# Editing an antibody Fv against hypoxanthine phosphoribosyltransferase

Target, hypoxanthine phosphoribosyltransferase from the FCB group of bacteria: MRTLISEVDILARVRELAFQIAADDSTPPVVLGILNGAVPFMMELLRQFPEDYAQSADWDFVDASSYAGEVSTGIVKIDRGPVMDCSGRPVLVVDGIVDTGRTIDAVLRHLHTLSPSTVRVATLLDKPSRRVVSVPVDYCGFEIDDHFVVGFGMDVDQRYRSLRFIGVVDDDTEV

Starting Fv, numbered sequentially along each chain: VH: QVQLVQSGAEVKKPGASVKVSCKASGYTFTIYPMHWVRQAPGQGLEYMGWIGGGNGNTNYAQKFQGRVTMTRDTSISTVYMEVRRLRSDDTAVYYCATLSPLLDVWGQGTLVTVSS VL: DIVMTQSPSSLSASVGDRVTITCRASQNISYALHWYQHEPGKAPKLLIYAADLLAGGVTSRFSGSGSGTDFTLTISTLQPEDFATYYCLQNYEGKYTFGGGTKVDIK

The predicted pose of the binder on its target:
Amino acid sequence: MRTLISEVDILARVRELAFQIAADDSTPPVVLGILNGAVPFMMELLRQFPEDYAQSADWDFVDASSYAGEVSTGIVKIDRGPVMDCSGRPVLVVDGIVDTGRTIDAVLRHLHTLSPSTVRVATLLDKPSRRVVSVPVDYCGFEIDDHFVVGFGMDVDQRYRSLRFIGVVDDDTEV
Amino acid sequence: QVQLVQSGAEVKKPGASVKVSCKASGYTFTIYPMHWVRQAPGQGLEYMGWIGGGNGNTNYAQKFQGRVTMTRDTSISTVYMEVRRLRSDDTAVYYCATLSPLLDVWGQGTLVTVSS
Amino acid sequence: DIVMTQSPSSLSASVGDRVTITCRASQNISYALHWYQHEPGKAPKLLIYAADLLAGGVTSRFSGSGSGTDFTLTISTLQPEDFATYYCLQNYEGKYTFGGGTKVDIK
């Protein structure tokens, strides 16, 4: 495993994104994190909002899963939607990484049924080379090549989520 | 089970107001907006507006802006929809509904008859 | 407000027929279109949401397609219980509009 993005660079970039989000829309949103990978990024983002903006932002989580079994078509199911009232409010969806776009697409289709005023997407990592479904990415921490990454919420077999940096795991090409 | 129970039928004269209630049960009222839809005799479904169950934000269809007011009471999980300055063409069955793929529930409907 | 033009306004069909119904939006609404079935005397029932996603408990005879401005509901093999009125509903950016409806009658 090698370091792709250091802790210092992650924290600096997340602070930039937090201030950009607040500057773009002075109305604090409902911030929705996609479990589990988004959690470290989302918590840092909330910590870095300008102080008065942070006090008025609400936050909650969305639990989504791929349905694989005998019907393996890449369908994403929302297992738990938000419990926060999104009606007429700006919503900021937060994910750790966007690759195929399937999870973001499913979450957005669900959220539109809750009558938000706007919906924006923030992600720590974006892998546009893996895109299968076109989705908006309004705020992007880092665009990366097609690497298998871990750390800062991202895992392999439930391992490495707590790394403070983003690491690359190459299958058989790494020593 | 999820239910939406509406108040009973009403007969009104032109120029009056009507207030229809919709009581929700079996789900967390504050998560979903409540929608109002009507159907006049021999006509299709007509969208009226929504109210957020938790935050009380509203959005009214343009046709009803200025004539419709929606309110809610979260302590009893109830939404109220009032139409003012009634006309004979407001005669319809009025429905409350959740309009969500995770929660597709409609009230039984409330007939409002406006006759001079 | 966004205008939804639904066609046809009515049609006659036999059990076993393939039926298609269309809705056109006055502007791009992405995937924000849903299909409802309404039998007289019953509450409307969601069939398809977000253009092409099948609602829970709905038979796979129903399918939806389209995005942007043009949308289609298809009933692959019409059954006796499918004779009803069908409505599209758009909800782009928290604003809602029904189409005019399509009555499907037995031939």

All structures and binding changes described here were predicted by computation, and none was observed experimentally.

## 1. VH G54→N

The edit VH G54→N sharply decreased predicted affinity. In the starting design, the backbone of this CDR-H2 glycine hydrogen-bonded to D85 in a target loop. The mutant could not be placed reliably on the target, so its contacts were unknown. Glycine permits close approaches and unusual backbone angles, and the loop may have needed one or both.

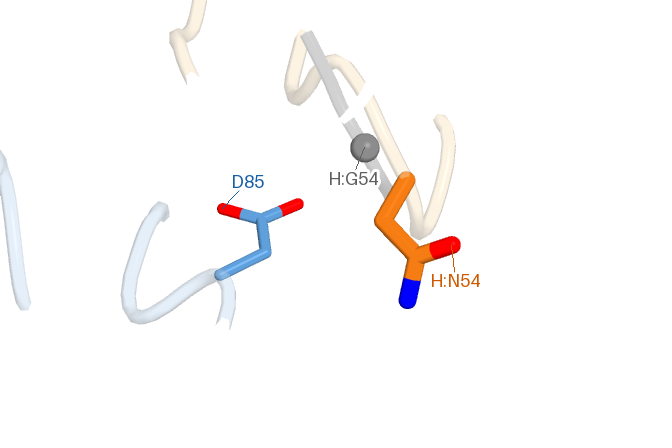
VH G54→N beside target D85, with the old side chain in gray, the new one in orange and the target in blue. The close-ups each come from a single predicted structure, whose polar contacts are dashed; a bond that most other predictions lack is treated as absent in the text.

## 2. VL N91→H

With VL N91→H, the mutant was expected to be a stronger binder. The CDR-L3 asparagine had hydrogen-bonded to the backbone of H112 in a target helix. Histidine kept that bond and also rested against target H112 and T113, suggesting that its ring added useful contact surface without sacrificing polarity. Elsewhere, VH P33 met target S115, and VL G94 formed a backbone-to-backbone hydrogen bond with target P116. This mutant became the baseline.

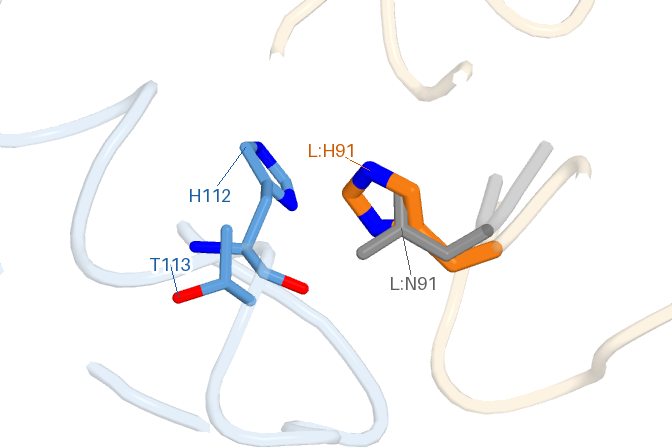
VL N91→H with target H112 and T113.

## 3. VH N55→M / VH L99→F / VL Y31→I

Together, VH N55→M / VH L99→F / VL Y31→I were predicted to diminish binding severely. In the baseline, VH N55 lay against target D85 and made hydrogen bonds to it and to the backbone of target S87. VH L99 only grazed target T113, while VL Y31 leaned on target R109 and H112.

No dependable binding mode emerged for the mutant. Losing a polar amide, crowding CDR-H3 or removing an aromatic ring could each have contributed, but their effects could not be separated. The baseline was kept.

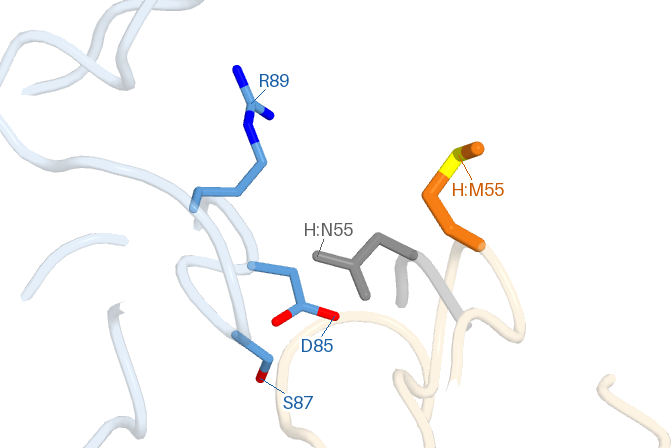
VH N55→M near target D85, S87 and R89, with the mutant superimposed on the earlier design's pose.

## 4. VH N55→K

Predicted affinity decreased with VH N55→K. Lysine preserved the hydrogen bond from its own backbone to target D85, but lost asparagine's snug fit against that residue and its bond to the target S87 backbone. Three other contacts disappeared: VH P33 with target S115, VL L53 with target R109, and VL G94 with target P116.

A lysine might seem a natural partner for an aspartate, yet here its positive charge lay near target R89. Repulsion probably compounded the loss of the short amide, and the edit was dropped.

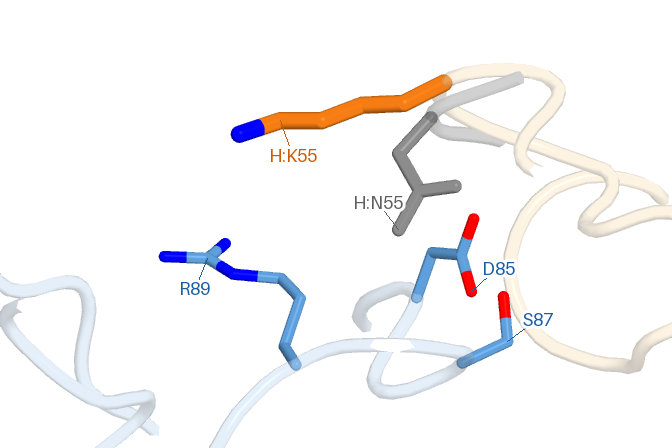
VH N55→K among target D85, S87 and R89.

## 5. VH I31→F / VH L99→P / VL A50→P

The combination VH I31→F / VH L99→P / VL A50→P was predicted to boost binding. VH F31 sat against target V83, as isoleucine had. VH P99 gave up leucine's marginal contact with target T113, and VL P50 retained alanine's backbone hydrogen bond and close fit to target R109. Meanwhile, VL H91 lost touch with target T113.

These contacts did not explain the gain. The aromatic ring may have covered the valine better, or the prolines may have stiffened their loops, but no edit could be credited individually. All three entered the baseline.

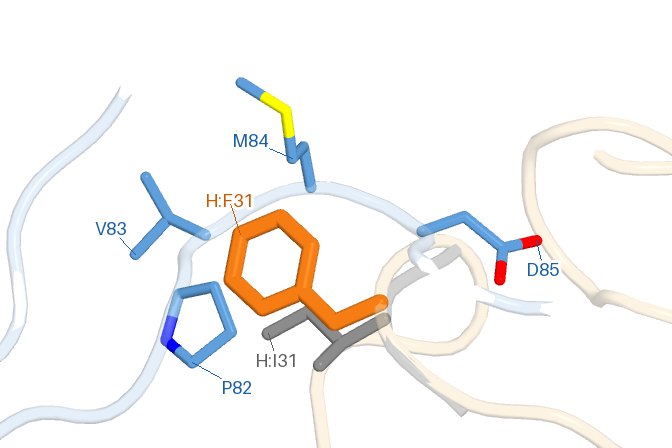
VH I31→F beside target P82, V83, M84 and D85.

## 6. VH T30→D / VH F31→I / VH P101→S

The mutant carrying VH T30→D / VH F31→I / VH P101→S was expected to be a weaker binder. VH D30, like threonine before it, only brushed target D85. The restored VH I31 touched target M84 as well as V83. VH S101 kept proline's contact with target T113 and added hydrogen bonds to target H110 and T113.

Extra contacts therefore did not guarantee a better prediction. New hydrogen bonds must repay the cost of displacing water, and this mutant also lost an aromatic ring and a rigid proline while placing an acid near target D85. Any of these might have mattered, and the baseline stood.

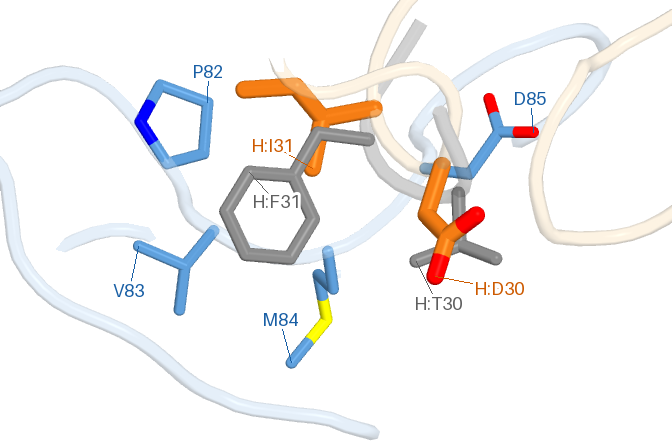
VH F31→I and VH T30→D with target P82, V83, M84 and D85.

## 7. VH G53→L

A large decrease in predicted affinity followed VH G53→L. Leucine maintained glycine's backbone hydrogen bond to target D85, and VH N55 even gained a bond to the same aspartate, so the contacts offered no explanation. A bulky hydrophobic side chain may have strained CDR-H2 or sat poorly beside the carboxylate. Glycine was retained.

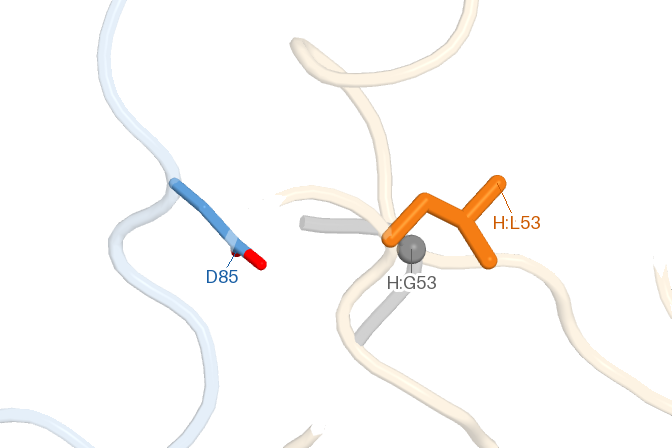
VH G53→L next to target D85.

## 8. VH Y32→I / VL H34→N

The pair VH Y32→I / VL H34→N was predicted to diminish binding greatly. In the baseline, VH Y32 of CDR-H1 rested on target L114, whereas VL H34 made only slight contact with target T113. The mutant's position on the target was uncertain. Isoleucine may have been a poor substitute for a broad ring against the leucine, although the VL edit could also have been responsible. Neither was carried forward.

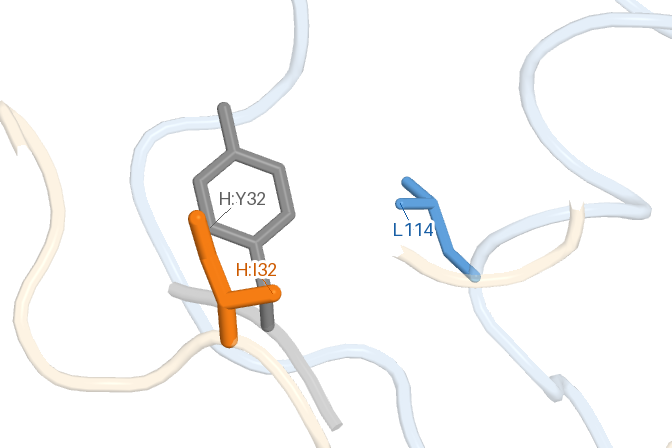
VH Y32→I near target L114, with the mutant overlaid on the earlier design's pose.

## 9. VH Y32→R / VH G54→S

With VH Y32→R / VH G54→S, the Fv was expected to be a much weaker binder. The edits replaced the ring against target L114 with a charged side chain and altered a glycine whose backbone bonded to target D85. Again, no trustworthy arrangement of the complex was found. The result agreed with mutants 1 and 8 but could not show which position mattered more. The baseline was unchanged.

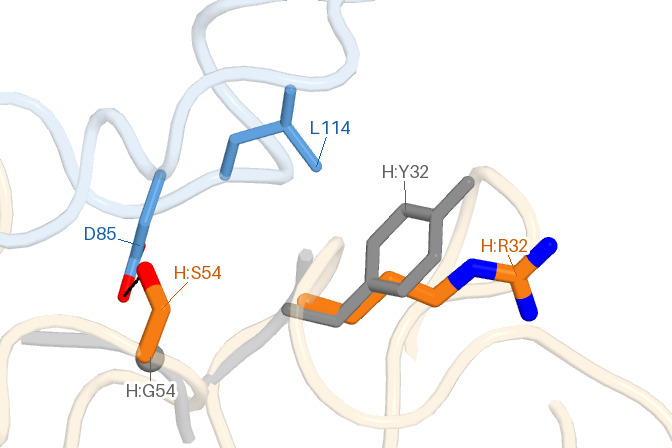
VH Y32→R and VH G54→S with target D85 and L114.

## 10. VH P99→G

Predicted affinity fell steeply with VH P99→G. Neither residue made a persistent contact with the target, and the only interaction lost was a hydrogen bond from VH N55 to the target D85 backbone. The effect was probably indirect: glycine is more flexible than either proline or the original leucine, and may have loosened CDR-H3, which faced the target helix. Proline stayed.

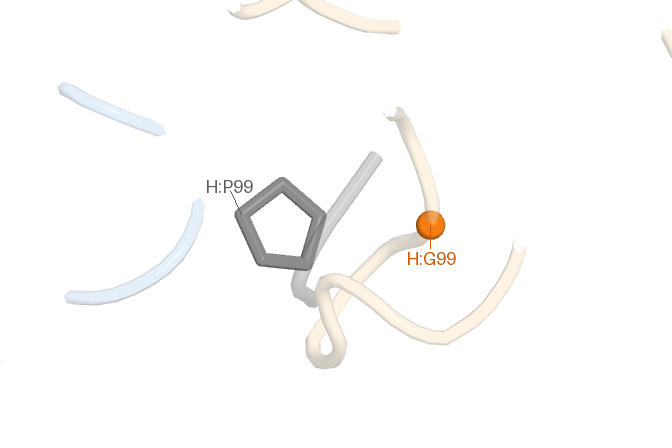
VH P99→G, with the old binder superimposed on the new pose and no target residue close enough to draw.

## 11. VH F31→W / VL A32→L

The edits VH F31→W / VL A32→L increased predicted affinity. Tryptophan remained against target V83 and added a hydrogen bond to its backbone, something an indole NH can offer and a phenyl ring cannot. In CDR-L1, leucine reached target H112, where alanine had made no lasting contact. Either or both of the larger side chains could have supplied the gain, and both joined the baseline.

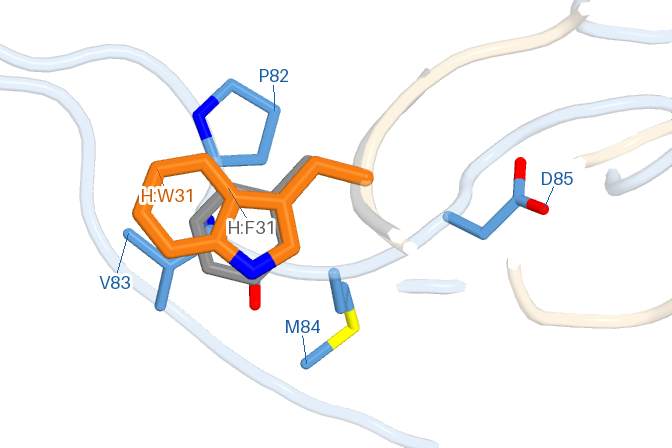
VH F31→W alongside target P82, V83, M84 and D85.

## 12. VL K95→R

Predicted affinity was essentially unchanged by VL K95→R. Neither side chain engaged the target consistently at this CDR-L3 position, and the positive charge was conserved, which probably explained the indifference. The baseline kept its lysine.

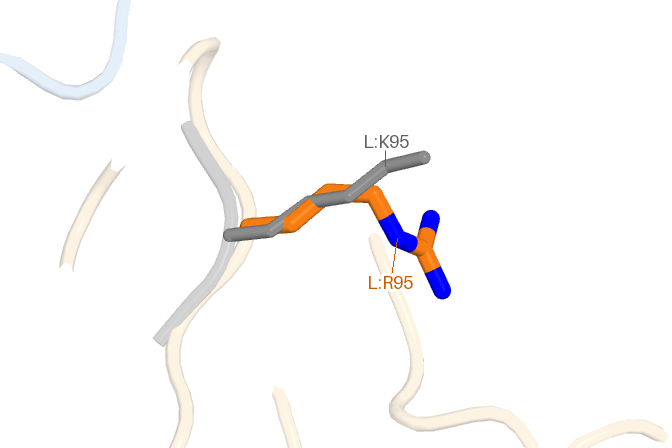
VL K95→R, with no target residue near enough to draw.

## 13. VH L103→N

The single edit VH L103→N was predicted to boost binding. Neither residue had a stable contact with the target, but nearby VH P101 now also pressed against target H110. The smaller, polar side chain may have let CDR-H3 settle closer to the helix, though the contacts did not establish a mechanism. This mutant became the baseline.

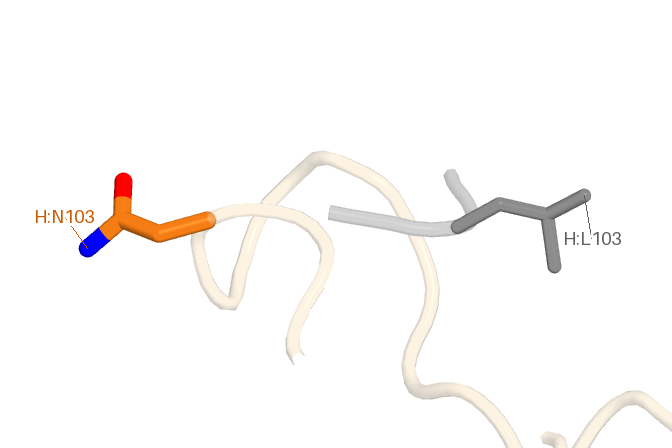
VH L103→N, with the old binder overlaid on the new pose and no target residue within drawing range.

## 14. VH S100→T / VL Y31→F / VL Y49→P

The mutant VH S100→T / VL Y31→F / VL Y49→P was expected to bind about as well as the baseline. VH T100 still lay against target T113, and VL F31 against target R109. The framework proline at VL 49 lost tyrosine's faint contact with target T113.

Target R109 also lost its hydrogen bond from the VL P50 backbone and its salt bridge with VL D52. Those interactions either contributed little or were offset by other changes. The edits were not adopted.

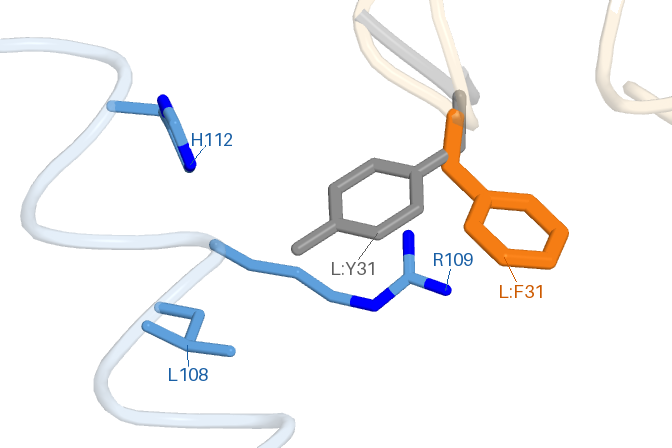
VL Y31→F with target L108, R109 and H112.

## What the predictions favor against this target

Mutant 13 was the best design, expected to be a much stronger binder than the starting Fv, and its interface was modelled with confidence. It carried VH I31→W / VH L99→P / VH L103→N / VL A32→L / VL A50→P / VL N91→H.

Final sequences: VH: QVQLVQSGAEVKKPGASVKVSCKASGYTFTWYPMHWVRQAPGQGLEYMGWIGGGNGNTNYAQKFQGRVTMTRDTSISTVYMEVRRLRSDDTAVYYCATPSPLNDVWGQGTLVTVSS VL: DIVMTQSPSSLSASVGDRVTITCRASQNISYLLHWYQHEPGKAPKLLIYPADLLAGGVTSRFSGSGSGTDFTLTISTLQPEDFATYYCLQHYEGKYTFGGGTKVDIK

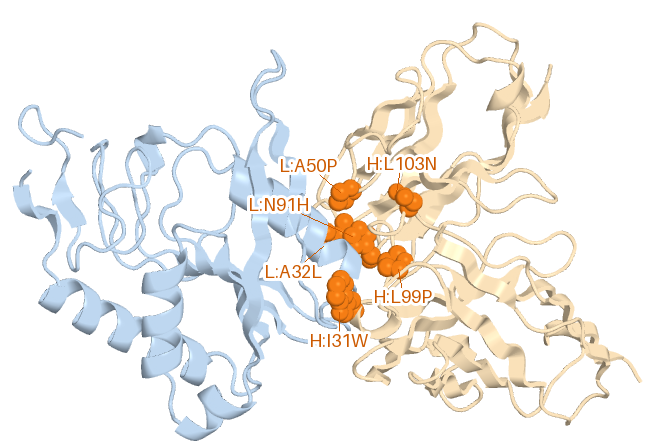
The final complex, with the target in pale blue, the binder in pale orange and side chains that differ from the start as orange spheres.

Along the target loop from V83 to G88, the predictions favored glycines at VH 53 and 54, bonding to target D85 through their backbones, and a short neutral amide at VH 55. VH W50 and N57 also engaged this loop, although neither was varied. A large aromatic at VH 31 appeared to suit target V83, with the caveat that it was always tested alongside other edits.

On the target helix, the favored design placed VH Y32 against L114, VH P101 against H110, T113 and L114, and VL H91 and L32 against H112. The case for a hydrogen-bonding ring at VL 91 was clearest because that edit was tested alone. Target R109 met an aromatic at VL 31, where tyrosine and phenylalanine both seemed acceptable, and its salt bridge was not demonstrably essential. Behind the interface, proline at VH 99 and asparagine at VH 103 were favored without steady target contacts of their own.

The predictions argued against replacing the VH 53 and 54 glycines, putting a positive charge at VH 55 near target R89, or introducing glycine at VH 99. Less conclusively, they also discouraged removing the ring at VH 32.